# Supplementary Note: Sequential mutation of a minibinder against a carboxypeptidase-like regulatory domain-containing protein

The target was a carboxypeptidase-like regulatory domain-containing protein from an unclassified Bacteroides.

Target sequence: MKTIILSLTLALSMSFSLNASNKTSNEKKSAMKETAAIESVENAEAVFTLNGTVYDPNENEALSGACIEIDGKKYYSDLSGNFNIPSLRKGKYTVSVNFISYQSQTVEVDLSKNETIEIAIRQL

Starting minibinder sequence: SDDERFEEFFAILDMHYEEGNPKEALEALVNFIGELNIEEIKKDPALRKFLRHYLRGFKNLYQAAGEESEDFRYVEKLLKILD

Structure prediction before any mutation:
Amino acid sequence: MKTIILSLTLALSMSFSLNASNKTSNEKKSAMKETAAIESVENAEAVFTLNGTVYDPNENEALSGACIEIDGKKYYSDLSGNFNIPSLRKGKYTVSVNFISYQSQTVEVDLSKNETIEIAIRQL
Amino acid sequence: SDDERFEEFFAILDMHYEEGNPKEALEALVNFIGELNIEEIKKDPALRKFLRHYLRGFKNLYQAAGEESEDFRYVEKLLKILD
């Protein structure tokens, strides 16, 4: 069993209260990025989402499968080079990005709301 | 879904690379490409770009190390096919 689930239950019941899911079903499809960001704030007591893209500025290309490490956890950019990291508390984070044959990159993020960032990495 | 399968594959690649096992990471990549349909890869720009990025990464690592292998030659062949 994954211990991650246990820490979720500890952190909290706030998102747990029954009304979390009702509103957003179909509107999101037509609305676009802005609406999604607004809705994630609705229920955020001290938690936020960090969205971003990993890209190579020399090739002008997004990088799929790049490893994003934040708060001791690993995430991977999707086939569009995007990542979405939900449920982050307010605070300062060190975000590390690694990809095969690329220079490691570290970025500092001071998270006080939902954020979108772009992380450029360069080939070795 | 496809995203979940790729996420597991990305984690496997990352694990081998972090352990200092680039040869095993390349073998995992080659096996993954072998499970895919090459014609479908060519028709999917995002997947094609992803595979080209990883293959180019391995090519660069092998060239820097001065290593020549069947897997290195296969990487070059795949890059040409996906180009």

Every structure described here was a computed model of the target and binder together, and every binding outcome was a prediction drawn from such models, not a measurement.

## 1. Round 1: Glu7Gln

Glu7 lay on the binder's first helix, where it made only slight contact with the target's Tyr76, a strand residue. The mutation replaced its negatively charged carboxylate with a neutral amide of similar size.

The predicted verdict on Glu7Gln was improved binding, by a large margin, and Gln7 entered the working design. Its side chain now hydrogen-bonded to the backbone of the target's Tyr76. A polar but uncharged group probably suited this backbone contact better than a carboxylate did. Elsewhere, the binder's Ala46 lost its contact with the target's Leu79.

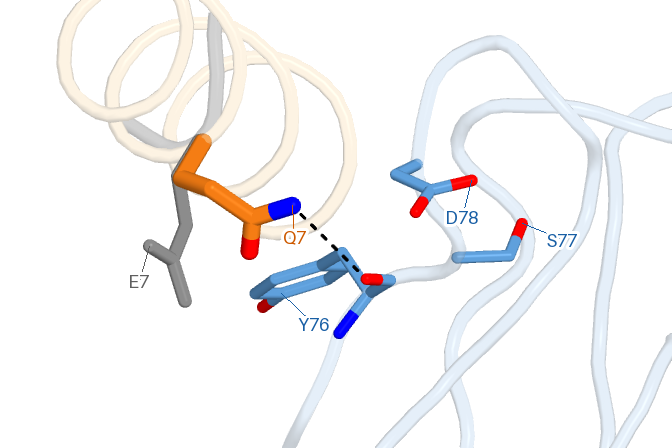
Close-up of Glu7Gln near the target's Tyr76, Ser77 and Asp78, with the old side chain in gray, the new one in orange and the target's residues in blue. Here and below, any dashes link polar atoms that lie close in one sampled model; the discussion ignores those that don't recur across predictions.

## 2. Round 2: Lys49Arg, Phe58His and Asn60Lys

All three mutations fell on the binder's fourth helix. Lys49 grazed the target's Glu61 and Ala62, Phe58 sat against the target's Ile100, and Asn60 lightly touched the target's Ser101 and Gln123.

The binder was changed by all three together, and what followed for predicted binding was a large enhancement. The trio was carried forward. Arg49 lay against Glu61 and hydrogen-bonded to the backbones of Ala62 and Leu79. Lys60 contacted Ser101 and hydrogen-bonded to Gln123 and to the backbone of Leu124. His58 kept only a trace of the contact with Ile100. The added polar contacts probably outweighed that loss, though the round could not divide the credit.

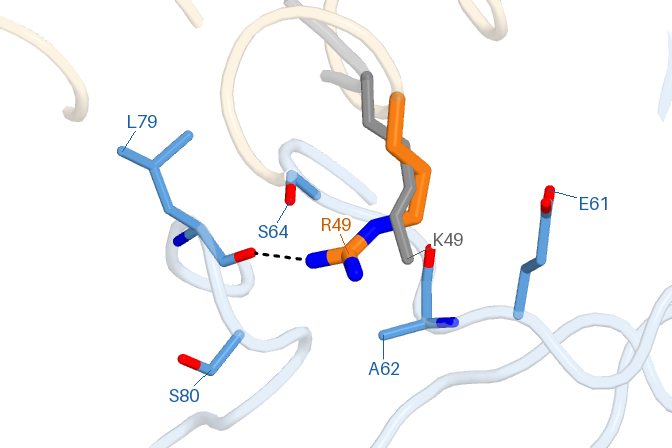
Close-up of Lys49Arg with the target's Glu61, Ala62, Ser64, Leu79 and Ser80.

## 3. Round 3: Phe10Leu

Phe10, on the first helix, rested against the target's Ser64, Gly65 and Tyr76. Leucine kept the site hydrophobic but removed the aromatic ring.

Phe10Leu weakened predicted binding severely, so Phe10 was retained. Leu10 still met Gly65 and Tyr76 but no longer reached Ser64. On the fourth helix, Leu47 lost its contact with the target's Leu79, and Arg49 lost its hydrogen bond to that residue's backbone. Phe6 gained a contact with the target's Asp78. The likely reason was that the smaller, non-aromatic side chain covered this surface less well.

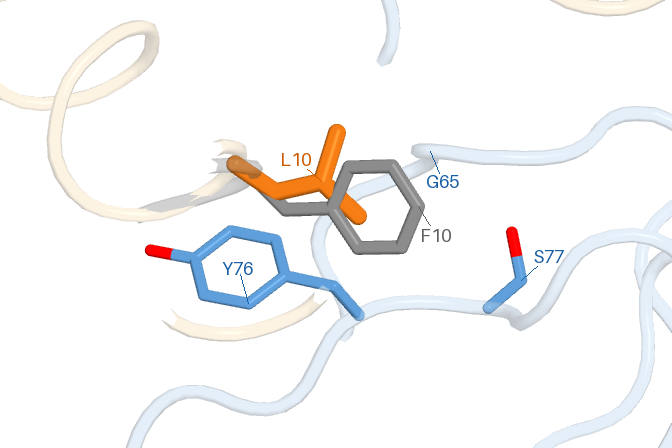
Close-up of Phe10Leu with the target's Gly65, Tyr76 and Ser77.

## 4. Round 4: Ile12Ala, Asp14Glu and Leu61Thr

Ile12, on the first helix, had no steady target contact. Asp14, on the same helix, touched the target's Cys67 and Tyr76, formed a salt bridge with Lys74 and hydrogen-bonded to Tyr76. Leu61, on the fourth helix, lay against Ile100.

What was modeled in this case was the three mutations together, and they appeared to impair predicted binding to the target greatly. None was kept. The model did not place any of the three new side chains with confidence, so their contacts could not be read. Glutamate preserves aspartate's charge but is longer, which may have disturbed a well-connected site; the other two changes could equally have contributed.

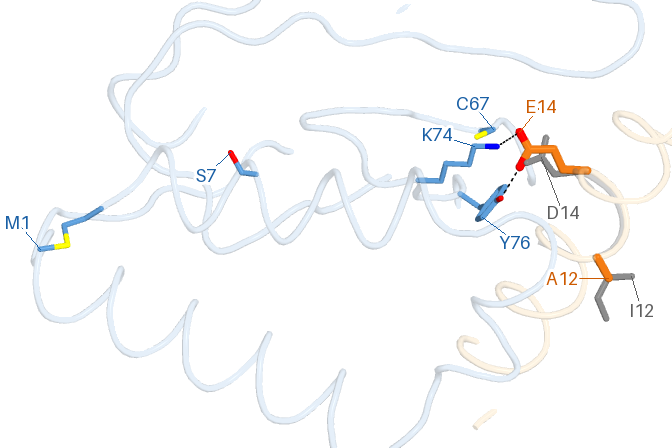
Close-up of Ile12Ala and Asp14Glu with the target's Met1, Ser7, Cys67, Lys74 and Tyr76.

## 5. Round 5: Ala46Gln

Ala46 sat on the fourth helix, just brushing the target's Leu79. Glutamine brought a longer, polar side chain to this position.

Against the target, the Ala46Gln variant was predicted to perform far worse than the working design, which therefore kept Ala46. Gln46 did make contacts of its own, lying against Leu79 and hydrogen-bonding to Ser80. Yet Leu47 lost its contact with Leu79, Arg49 its hydrogen bond to the Leu79 backbone, and Arg56 its salt bridge with the target's Glu59. The larger side chain probably gained its contacts at the expense of its neighbors.

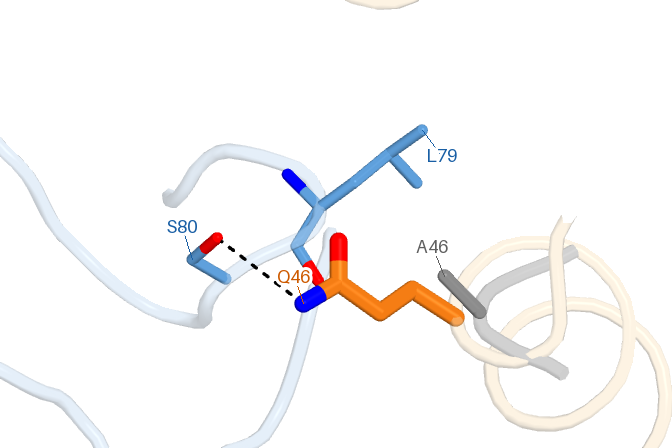
Close-up of Ala46Gln with the target's Leu79 and Ser80.

## 6. Round 6: Ala11Glu, Glu18Thr and Glu68Pro

Ala11 and Glu18 were on the first helix: Ala11 touched the target's Tyr76, and Glu18 formed a salt bridge with Lys74. Glu68 lay in a binder loop without steady target contact.

The predicted verdict on this trio was reduced binding, and the working design was unchanged. Glu11 still touched Tyr76, whereas Thr18 only skimmed the target's Leu6 and Lys74. Pro68 made no steady contact. Losing an opposite-charge pairing with Lys74 was a plausible cause, but the three mutations were not separated.

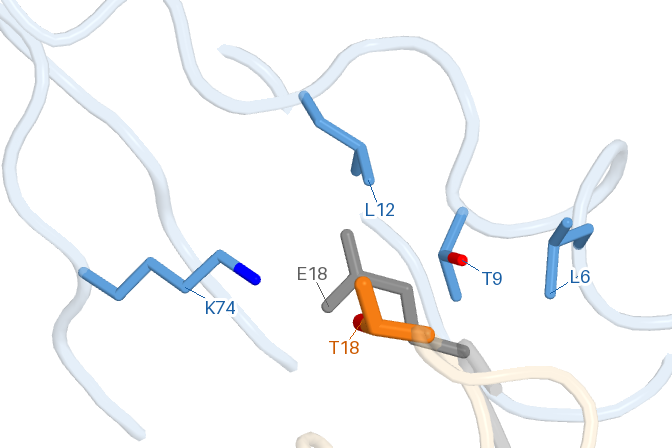
Close-up of Glu18Thr with the target's Leu6, Thr9, Leu12 and Lys74.

## 7. Round 7: Glu8Asn

Glu8, on the first helix, had no steady contact with the target. Asparagine shortened the side chain and removed its negative charge.

The binder was changed by Glu8Asn alone, and what followed for predicted binding was an impairment, so Glu8 stayed. Asn8 also made no steady contact, and no other interface contact changed. The contacts therefore did not explain the result. Loss of a negative charge that acted at longer range was one possibility.

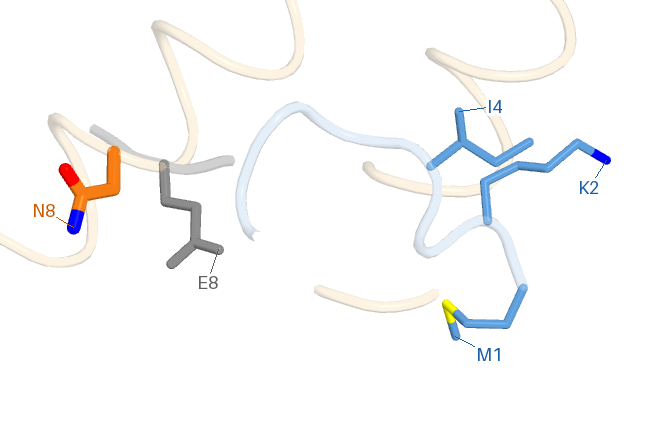
Close-up of Glu8Asn with the target's Met1, Lys2 and Ile4.

## 8. Round 8: Glu8Gln, Phe10Val and Phe50Leu

Glu8 again began without steady target contact. Phe10 covered the target's Ser64, Gly65 and Tyr76, while Phe50, on the fourth helix, lay against Ser64 and Leu79.

Together, Glu8Gln, Phe10Val and Phe50Leu weakened predicted binding by a large margin, and all three were dropped. Gln8 made no steady contact. Val10 kept Gly65 and Tyr76 but lost Ser64, as Leu10 had, while Leu50 held both of its contacts. His53 lost its packing against Glu61, and Arg56 its salt bridge with Glu59. Loss of the aromatic ring at position 10 was a likely contributor, though the combination left its share uncertain.

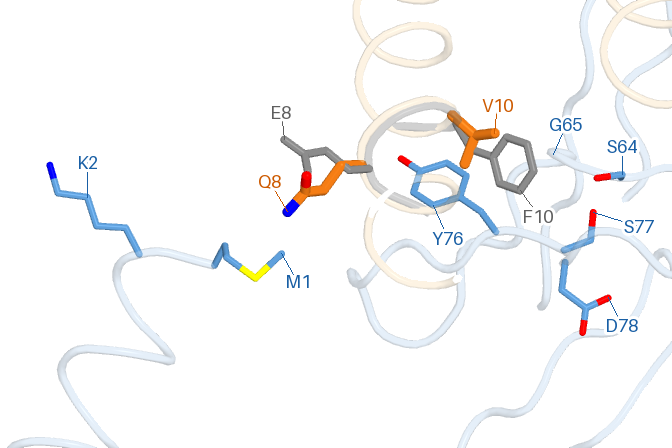
Close-up of Glu8Gln and Phe10Val with the target's Met1, Lys2, Ser64, Gly65, Tyr76, Ser77 and Asp78.

## 9. Round 9: Arg49Ser

Arg49, on the fourth helix, lay against the target's Glu61 and hydrogen-bonded to the backbones of Ala62 and Leu79. Serine was polar too, but much shorter and uncharged.

What was modeled here was Arg49Ser, and it appeared to impair predicted binding to the target. Arg49 remained in place. Ser49 merely grazed Glu61 and Ala62, and both backbone hydrogen bonds were gone. His53 gained a hydrogen bond to Glu59. Serine was probably too short to replace arginine's reach, and it lacked the positive charge that suited the nearby Glu61.

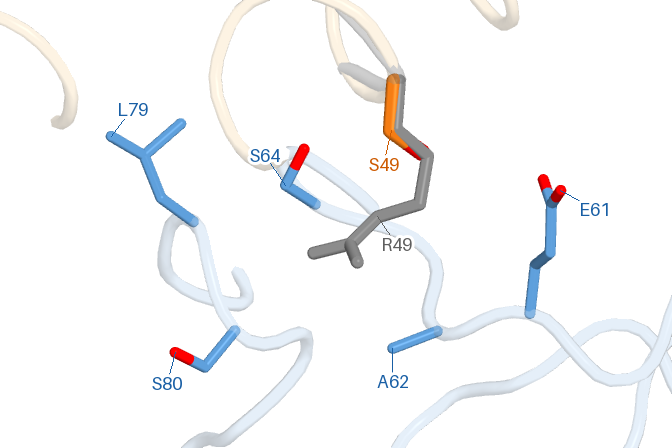
Close-up of Arg49Ser with the target's Glu61, Ala62, Ser64, Leu79 and Ser80.

## 10. Round 10: Glu19Lys

Glu19 sat on the first helix without steady target contact. The mutation reversed its charge from negative to positive.

Against the target, the Glu19Lys variant was predicted to perform worse than the working design, and Glu19 was kept. Lys19 made no steady contact either. Ala46 moved into fuller contact with Leu79, but Tyr54 lost its hydrogen bond to the backbone of the target's Gly65. That loss may have mattered, although the contacts did not show how a change at position 19 would cause it.

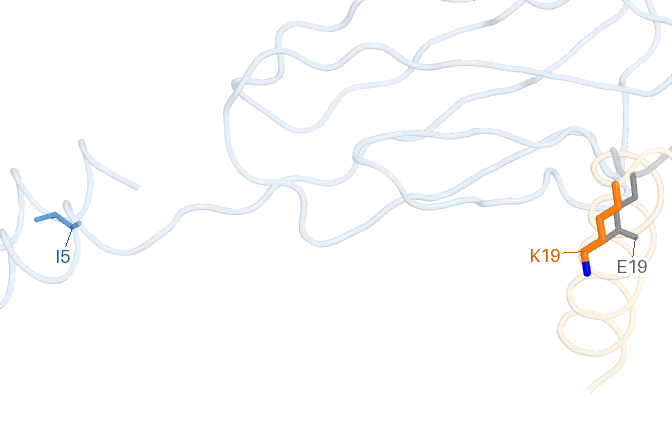
Close-up of Glu19Lys with the target's Ile5.

## 11. Round 11: Glu8Trp

This round returned to Glu8, still without steady target contact, and installed a large aromatic side chain.

The predicted verdict on Glu8Trp was reduced binding, and the working design kept Glu8. Trp8 found no steady contact despite its size. Ala46 gained contact with Leu79, Arg49 with Ala62, and His53 a hydrogen bond to Glu59. Leu47 lost Leu79, and Tyr54 lost its hydrogen bond to the Gly65 backbone. Both single changes at this position had now removed the negative charge and lowered the prediction, so the charge itself may have been useful.

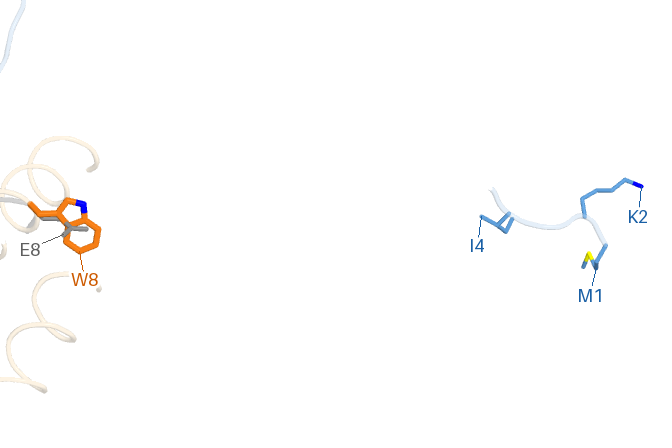
Close-up of Glu8Trp with the target's Met1, Lys2 and Ile4.

## 12. Round 12: Phe10Tyr

Phe10 still rested on the target's Ser64, Gly65 and Tyr76. Tyrosine retained the aromatic ring and added a hydroxyl group.

The binder was changed by Phe10Tyr, and what followed for predicted binding was a plain enhancement. Tyr10 joined the working design. It touched the same three target residues as Phe10, with no new hydrogen bond, while Tyr54 lost its contact with Ile100. Keeping the ring probably preserved the fit, but the contacts did not explain the additional gain.

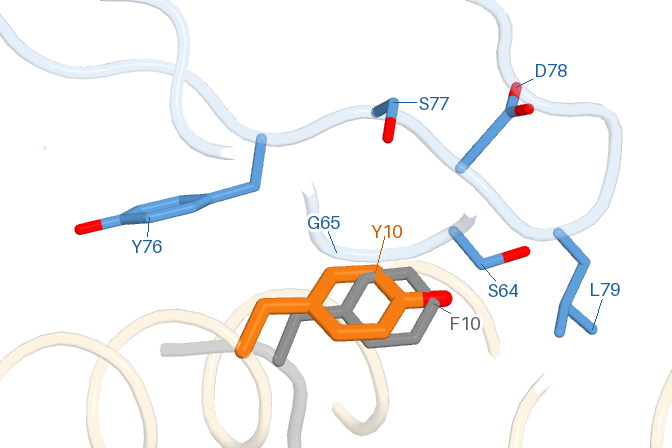
Close-up of Phe10Tyr with the target's Ser64, Gly65, Tyr76, Ser77, Asp78 and Leu79.

## 13. Round 13: Ala46Lys, His53Arg and Glu70Lys

Ala46 and His53 were on the fourth helix. Ala46 skimmed Leu79, whereas His53 hydrogen-bonded to Glu61 and lay against Glu61, Leu63 and Phe99 of the target. Glu70, on the fifth helix, had no steady target contact.

The three mutations together weakened predicted binding greatly, and none was adopted. Lys46 hydrogen-bonded to Ser80. Arg53 formed a salt bridge with Glu61, hydrogen-bonded to Tyr102 and still met Leu63 and Phe99. Lys70 touched nothing steadily. However, Phe50 lost Leu79, Arg56 lost its salt bridge with Glu59, and Lys60 lost its packing against Ser101. The bulkier side chains may have displaced these neighbors, but no single mutation could be blamed.

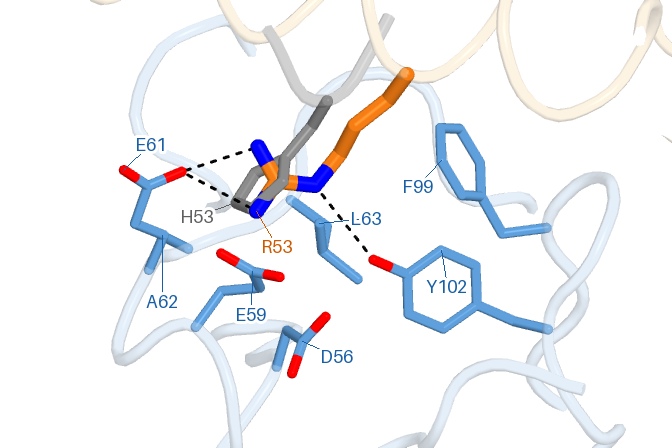
Close-up of His53Arg with the target's Asp56, Glu59, Glu61, Ala62, Leu63, Phe99 and Tyr102.

## 14. Round 14: Ala11Arg

Ala11, on the first helix, touched the target's Tyr76. Arginine added length and positive charge.

What was modeled in this case was Ala11Arg, and it appeared to leave predicted binding to the target essentially unaffected. Ala11 was retained. Arg11 still met Tyr76 and gained no other contact, which fitted the neutral result: the added length and charge found no evident partner.

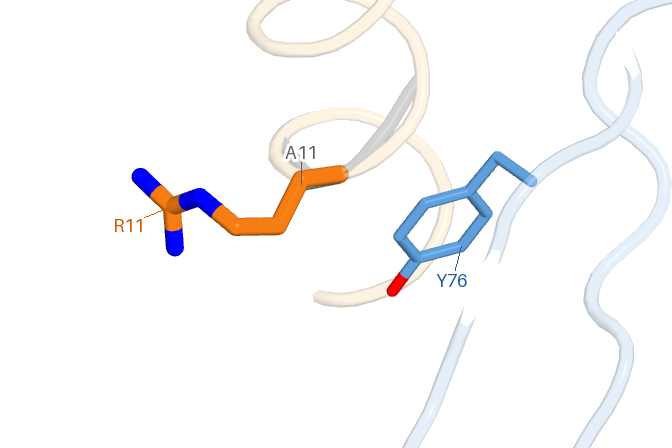
Close-up of Ala11Arg with the target's Tyr76.

## 15. Round 15: Tyr54Val

Tyr54, on the fourth helix, hydrogen-bonded to the backbone of the target's Gly65 and lay against Phe99. Valine was smaller, with neither ring nor hydroxyl.

Against the target, the Tyr54Val variant was predicted to perform worse than the working design, which kept Tyr54. Val54 still met Phe99, but the hydrogen bond disappeared, as a side chain without a polar group could not form it. Tyr10 lost Ser64 and Leu47 lost Leu79. New contacts from Ala46 to Leu79 and from His58 to Ile100 did not appear to compensate.

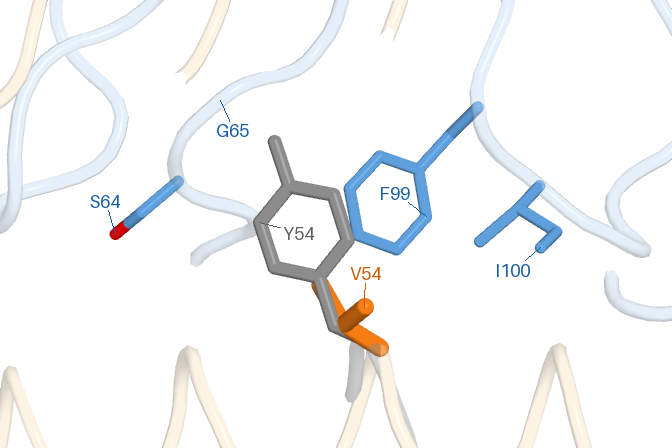
Close-up of Tyr54Val with the target's Ser64, Gly65, Phe99 and Ile100.

## 16. Round 16: Phe6Gln

Phe6, on the first helix, lay against the target's Leu79. Glutamine exchanged its hydrophobic ring for a polar amide.

The predicted verdict on Phe6Gln was strongly reduced binding, so Phe6 remained. The modeled binder shifted on the target, and Gln6 only brushed Asp78. Phe9 took up contacts with Gly65 and Leu79, and Leu13 with Gly65. Gln7 lost its hydrogen bond to the Tyr76 backbone, and Tyr10 lost Ser64 and Gly65. A polar side chain was probably a poor substitute for an aromatic one against leucine.

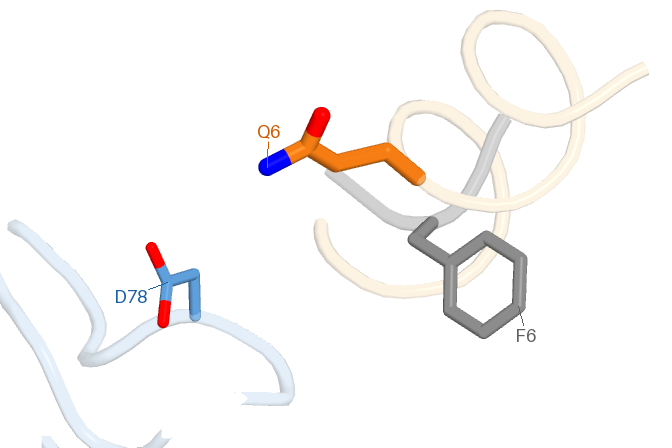
Close-up of Phe6Gln with the target's Asp78.

## 17. Round 17: Ala11Arg, Tyr17Leu and Tyr54Val

Ala11 touched Tyr76, and Tyr17, also on the first helix, lay against Ile100. Tyr54 again hydrogen-bonded to the Gly65 backbone and met Phe99.

The binder was changed by all three mutations, and what followed for predicted binding was an impairment. The working design was left alone. Arg11, Leu17 and Val54 kept their packing contacts with Tyr76, Ile100 and Phe99, respectively, but the Tyr54 hydrogen bond was lost. Tyr10 again lost Ser64, and Leu47 lost Leu79. The outcome matched that of Tyr54Val alone, so Tyr17Leu's own effect remained unclear.

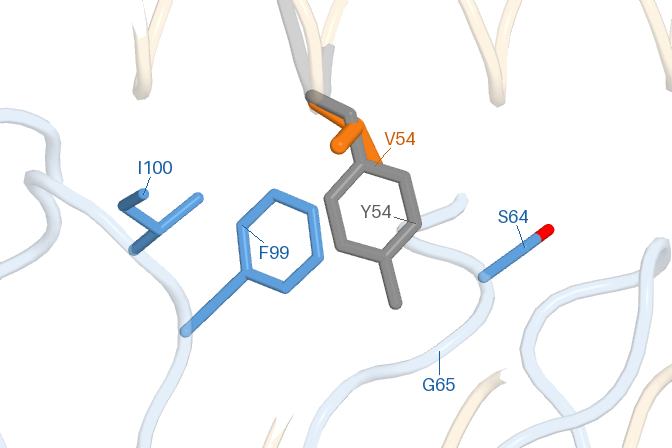
Close-up of Tyr54Val, in the variant also carrying Ala11Arg and Tyr17Leu, with the target's Ser64, Gly65, Phe99 and Ile100.

## The final design

The best design overall was the one reached in round 12. It carried Glu7Gln, Phe10Tyr, Lys49Arg, Phe58His and Asn60Lys, and was predicted to bind far better than the starting design.

Final design sequence: SDDERFQEFYAILDMHYEEGNPKEALEALVNFIGELNIEEIKKDPALRRFLRHYLRGHKKLYQAAGEESEDFRYVEKLLKILD

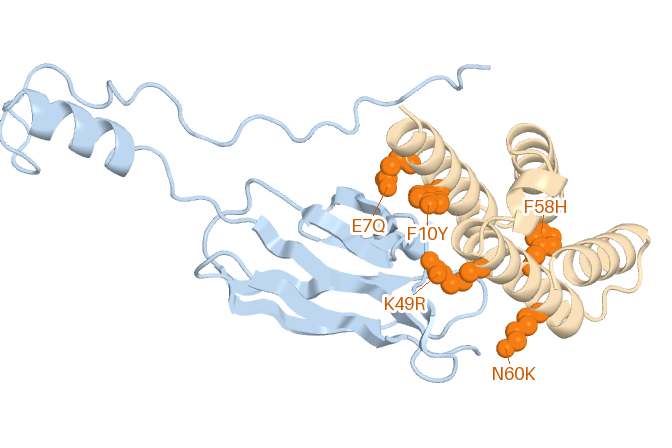
The whole final complex, with the target in pale blue, the binder in pale orange and the side chains that differ from the start as orange spheres.

## What this target wants from a binder

The predictions favored two binder helices, the first and the fourth, that combined aromatic packing with well-placed polar contacts. On the first helix, position 6 called for a hydrophobic aromatic side chain against the target's Leu79. Position 10 also favored an aromatic one, over Ser64, Gly65 and Tyr76: tyrosine was preferred to phenylalanine, while leucine alone, and valine in company, accompanied large losses. Glutamine at position 7 suited the Tyr76 backbone.

Acidic residues at positions 14 and 18 paired with the target's Lys74. Keeping them looked sensible, though their replacements were tested only alongside other mutations. Positions 8 and 19 favored glutamate even without steady contacts, for reasons the models left open.

On the fourth helix, position 49 favored arginine, which reached backbone groups beside Glu61, over serine. Position 54 favored tyrosine, which could both pack and hydrogen-bond. His53, near Glu61, and Lys60, near Ser101, Gln123 and Leu124, made useful-looking contacts, but their individual value was not isolated. Position 46 was best left small: glutamine alone was predicted to be far worse, and lysine fared no better in company. Position 11 was more permissive, since arginine there was neutral.

The main things to avoid were polar replacements for Phe6, loss of the ring at position 10 and bulk at position 46. A new contact was not enough to favor a mutation when neighboring contacts were lost.